# Editing a nanobody against a DUF2442 protein

The starting design is a nanobody that rests mainly through its CDR3 loop on a DUF2442 domain-containing protein from Rhodospirillales. All structures and outcomes here are predicted from modelled interfaces, not measured.

Starting nanobody: QLQLVESGGGLVQAGGSLRLSCTASGFNQAAGWFRQGPGKEREFVASIGWSGGYTNYADSVKGRFTISRDNAKNTLYLQMNSLKSEDTAVYYCAAARYRFRFPSSSEGFYAYWGKGTRVTVSS

Target: MDQPRVAAVEALSDTLSVAVTWIDGTREVVDLSEPIRRFTMLRPLADPTLFAQVKVVAWGWAIGWGDAEDPDIDYPADRLWQRAQDQRRAAA

Numbering is sequential along each chain, so positions from 97 upward always belong to the binder. F102 lies against target F39, M41, L42, P76 and R79. S104 and S105 hydrogen-bond to target D78, while S106, G108 and F109 gather around target W61. Each candidate is compared with its parent, the best design so far.

## Y98→H

Y98 rests against target E69. What does histidine do here?

The candidate ranks about the same, so the parent stays. H98 hydrogen-bonds to the backbone of E69, apparently an even trade for the packing.

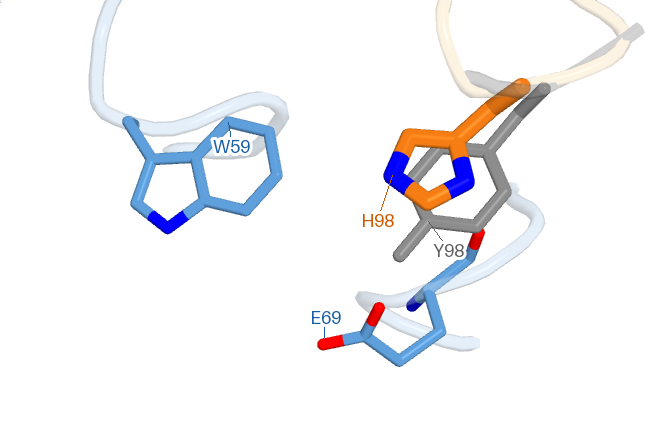
Y98→H, with the old side chain gray, the new one orange, and target W59 and E69 blue. The close-ups each come from a single predicted structure, whose polar contacts are dashed; the text goes by what most predictions agree on, which may be fewer bonds.

## F102→N

Can asparagine replace F102, which covers the target patch around M41 and bonds through its backbone to target D74?

This candidate ranks worse and has no reliable pose. A small polar amide probably covers the largely hydrophobic patch poorly.

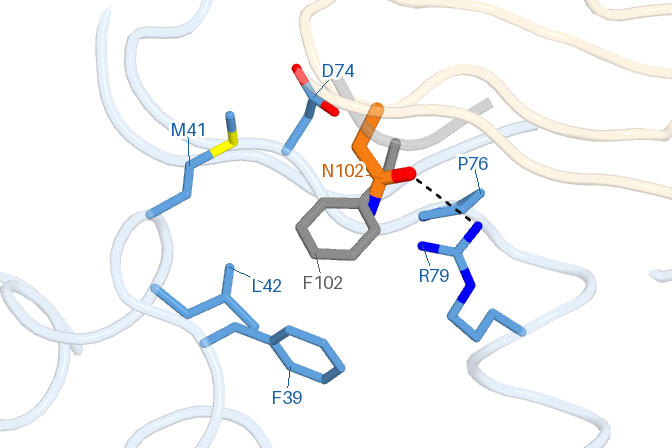
F102→N amid target F39, M41, L42 and P76.

## Y98→L and F100→D

Y98 touches target E69, and F100 meets target V57, A58, P71 and D74. What if they become leucine and aspartate?

The predicted effect is neutral, and neither edit is kept. L98 meets target P71, D100 only grazes target M41, and R101 gains a salt bridge to target D74. Such gains may offset the lost aromatic packing.

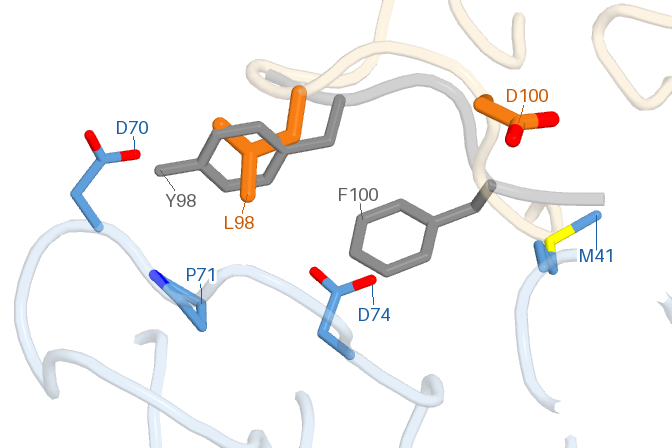
Y98→L and F100→D near target M41, P71 and D74, with the old binder laid onto the new pose.

## F100→N and F109→R

How does asparagine at 100, beside target P71, combine with arginine in place of F109, which leans on target W61?

The pair makes a poorer predicted binder, with uncertain placement. Losing the ring against W61 is a plausible cause, though neither edit is isolated.

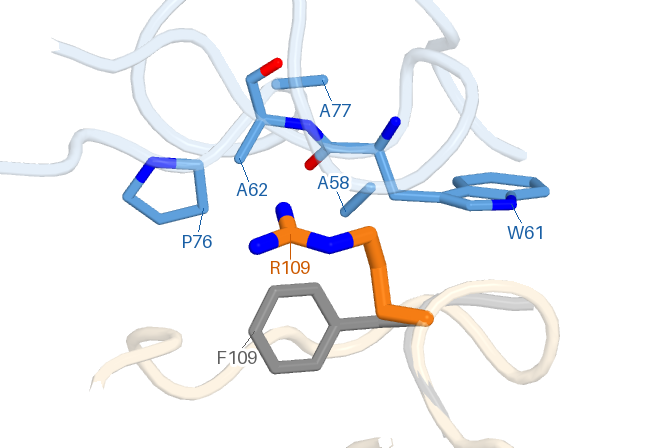
F109→R near target W61, A62 and P76, overlaid on the parent's pose.

## S106→D

S106 sits against target W61. What happens with aspartate?

The edit is predicted to destabilize the complex. Its contacts are uncertain, but a larger, negative side chain may fit badly near target W61 and acidic D78.

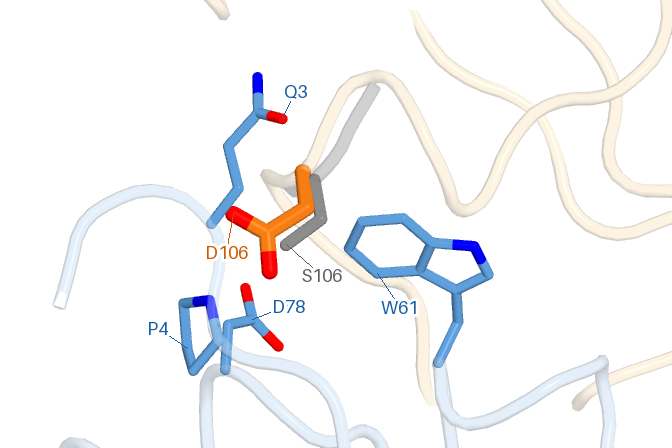
S106→D beside target Q3, P4, W61 and D78.

## F102→H

Can a histidine ring take the place of F102 against target F39, M41 and L42?

It ranks worse, and no dependable pose emerges. Together with the asparagine result, this suggests that the patch needs hydrophobicity as well as a ring.

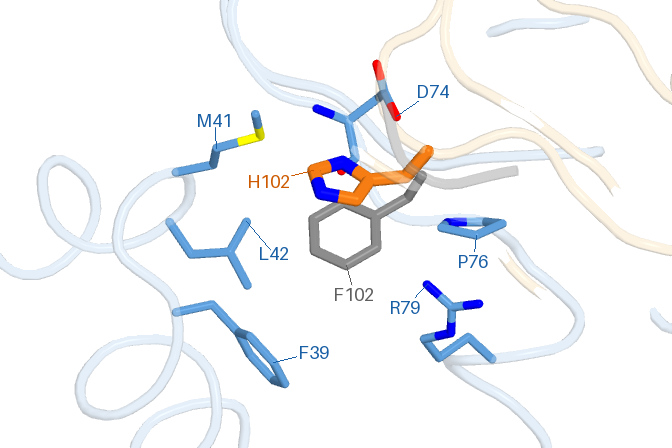
F102→H amid target F39, M41, L42 and P76.

## S104→R

S104 hydrogen-bonds to target D78. How does arginine fare beside that acid?

The predicted effect is negative, and the binder's position is unclear. Despite the complementary charge, arginine may be too bulky here.

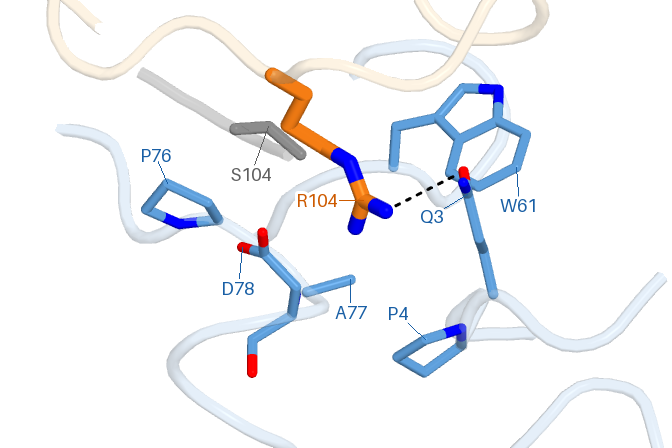
S104→R near target W61, P76 and D78.

## F100→N and S105→Y

F100 lies along target V57, A58, P71 and D74, while S105 bonds to target D78 through side chain and backbone. What do asparagine and tyrosine bring?

The candidate ranks better and becomes the parent. N100 hydrogen-bonds to D74, and Y105 keeps the backbone bond while resting on target P4 and D78. Y98 also gains a bond to the backbone of target A58. Either edit could drive the gain, which comes although R101 and F102 lose backbone bonds to D74.

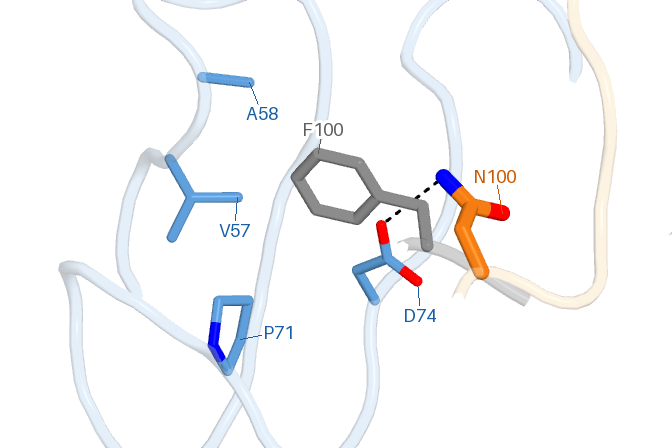
F100→N beside target V57, A58, P71 and D74.

## P103→G

P103 only brushes target P76, D78 and R79. Does changing it to glycine matter?

The result is a poorer predicted binder, so proline stays. G103 makes little contact, and Y98 loses its hold on target A58 and D70. In this parent, added flexibility may unsettle other parts of the loop.

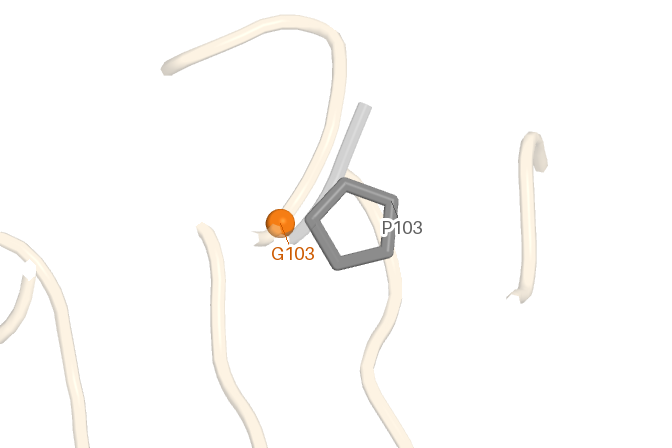
P103→G, with no target residue close enough to draw.

## F102→Y and G108→M

F102 occupies the target's hydrophobic patch, and the G108 backbone bonds to target W61. What follows from enlarging them to tyrosine and methionine?

The candidate ranks far worse and cannot be placed reliably. A buried hydroxyl, crowding at W61, or both could be responsible.

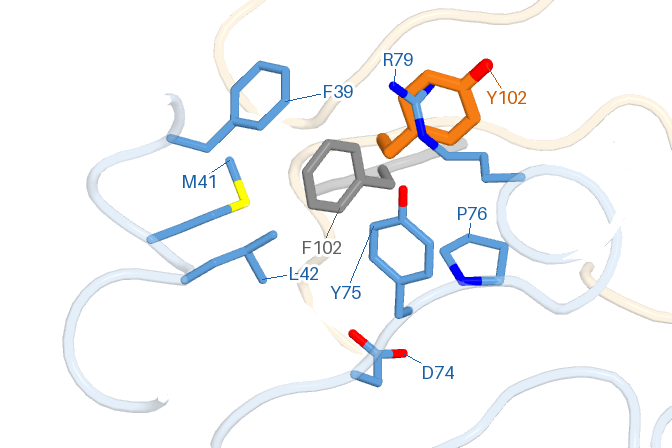
F102→Y amid target F39, M41, L42 and Y75, overlaid on the parent's pose.

## Y98→R and S104→R

Y98 now contacts target V57, A58, D70 and P71, and S104 still bonds to target D78. How do arginines at both positions do?

They are predicted to destabilize the complex greatly, leaving no trustworthy pose. S104→R was already unfavorable alone, and removing the ring at 98 may add to the cost.

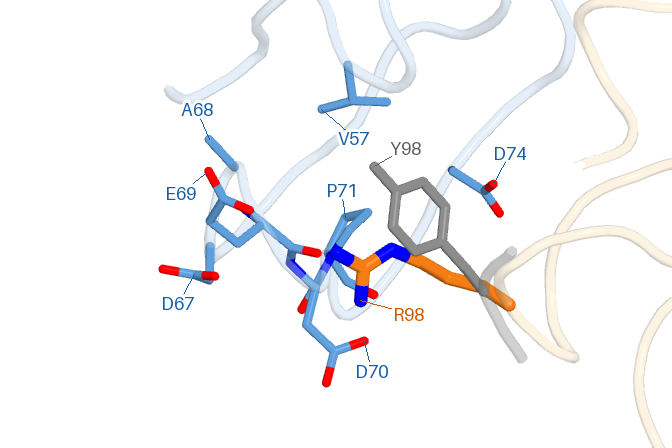
Y98→R near target V57, E69, D70 and P71, overlaid on the parent's pose.

## Y105→H and G108→V

Y105 lies on target P4 and D78, and G108 bonds to target W61. What if they become histidine and valine?

The predicted effect is strongly negative, with the pose unresolved. Both candidates that enlarge G108 fare badly, suggesting a need for glycine, but each carries a second edit.

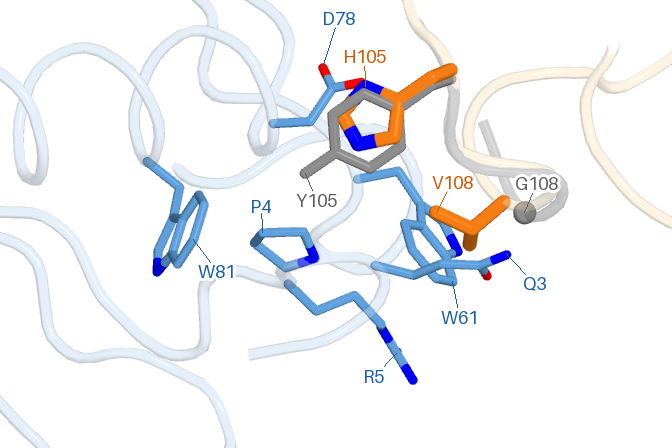
Y105→H and G108→V near target P4, W61 and D78, overlaid on the parent's pose.

## Y98→F and R101→S

Y98 bonds to the backbone of target A58, and R101 leans on target M41. What comes of trimming them to phenylalanine and serine?

This is a better predicted binder, and both edits carry forward. F98 meets target V57, P71 and D74, S101 hydrogen-bonds to D74, and N100 now bonds to the target backbone at D72 and D74. The loop may fit this strand more closely, though the credit cannot be divided.

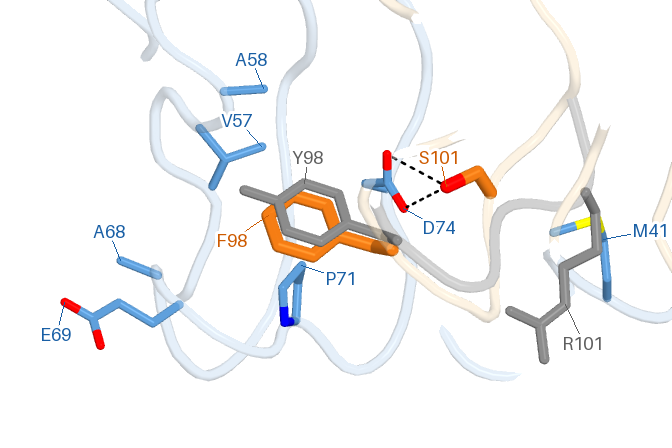
Y98→F and R101→S near target M41, V57, P71 and D74.

## P103→G in the new parent

P103 now makes a backbone hydrogen bond to target R79. What does glycine do in this setting?

This time it ranks better and is kept. The contacts do not explain why: G103 only skims target P76 and R79, while S106 loses a bond to target D78. The effect seems to depend on the intervening edits at 98 and 101.

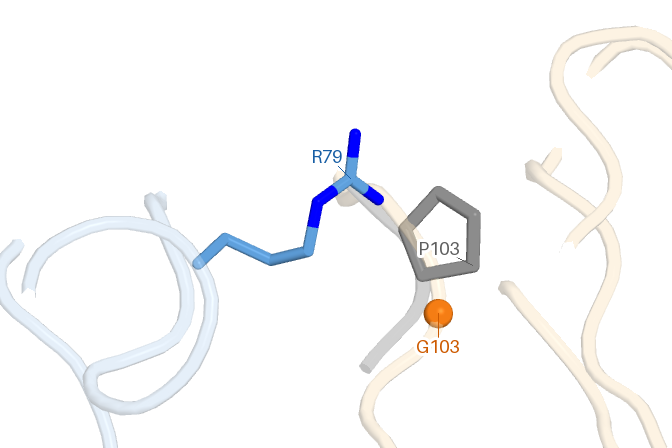
P103→G beside target R79.

## S104→A

S104 touches target P76 and bonds to target D78. What happens when alanine removes its hydroxyl?

The edit is predicted to stabilize the complex and joins the parent. A104 stays against P76, S106 regains its bond to D78, and binder N56 reaches target R79. Small size appears to matter more at 104 than hydrogen bonding.

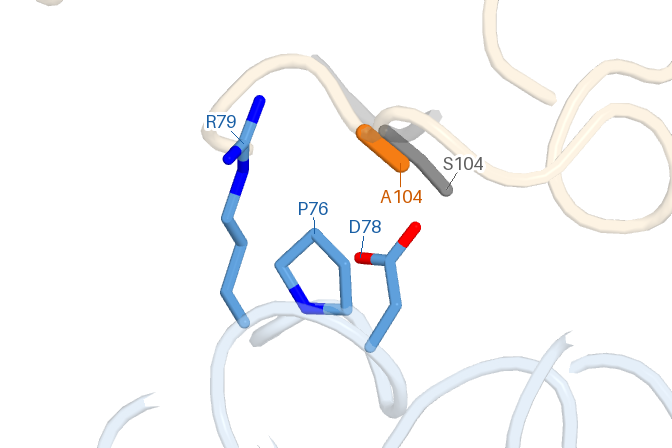
S104→A beside target P76, D78 and R79.

## Y105→F and S106→F

Y105 rests on target D78 and Q82, while S106 touches target Q3 and W61 and bonds to D78. Can phenylalanine serve at both?

The candidate ranks far worse. Both backbone bonds to D78 survive, but F105 loses Q82, and F106 gives up the side-chain bond while reaching target P4. Either missing hydroxyl, or the bulk at 106, could account for the drop.

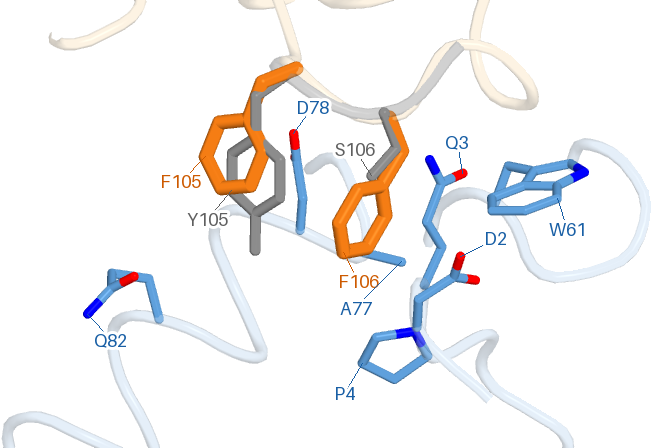
Y105→F and S106→F near target P4, W61, D78 and Q82.

## Y105→T

What if threonine alone replaces Y105 against target D78 and Q82?

The predicted effect is negative, so tyrosine stays. T105 adds a side-chain bond to D78 but loses the packing on both residues, suggesting that tyrosine's broad surface is worth more.

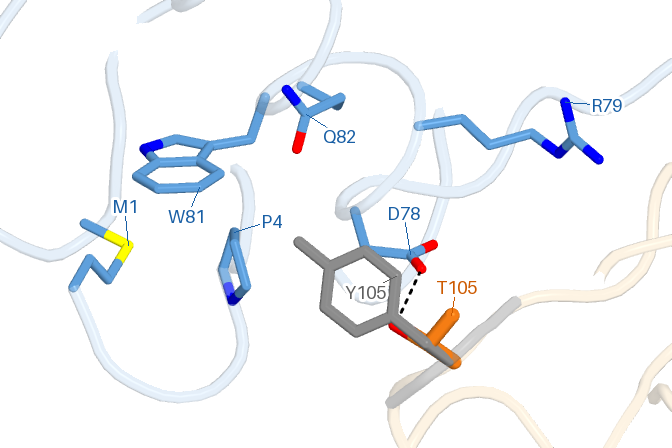
Y105→T near target P4, D78, W81 and Q82.

## The resulting design

The best design carries Y98→F, F100→N, R101→S, P103→G, S104→A and S105→Y. It ranks far better than the start, and its interface is predicted with confidence.

Final nanobody: QLQLVESGGGLVQAGGSLRLSCTASGFNQAAGWFRQGPGKEREFVASIGWSGGYTNYADSVKGRFTISRDNAKNTLYLQMNSLKSEDTAVYYCAAARFRNSFGAYSEGFYAYWGKGTRVTVSS

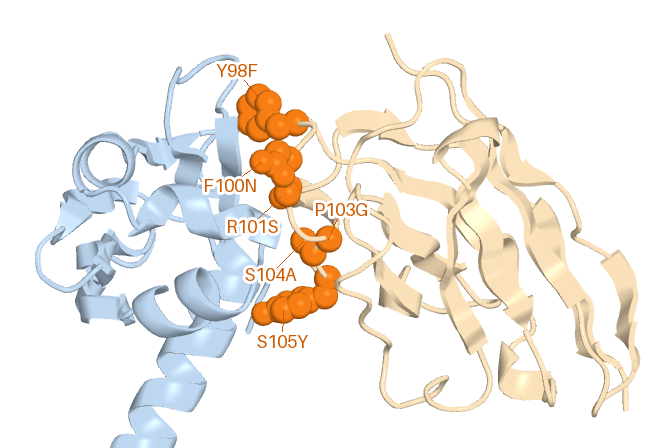
The whole final complex, with the target pale blue, the binder pale orange and the changed side chains as orange spheres.

## What this target wants

The predictions favor phenylalanine at 102 on target F39, M41, L42, Y75 and P76. The best design has further rings at 98, against target V57 and P71, and at 109, against target W61. Short polar residues at 100 and 101 bond to the target strand around D74, although the evidence for 98, 100, 101 and 109 comes mostly from paired edits.

Near target D78, the models prefer alanine at 104, tyrosine at 105 and serine at 106. Glycine looks safest at 108, whereas its value at 103 depends on the surrounding loop. The predictions discourage polar replacements at 102, acid or bulk at 106, and arginine at 104, even with a target acid close by.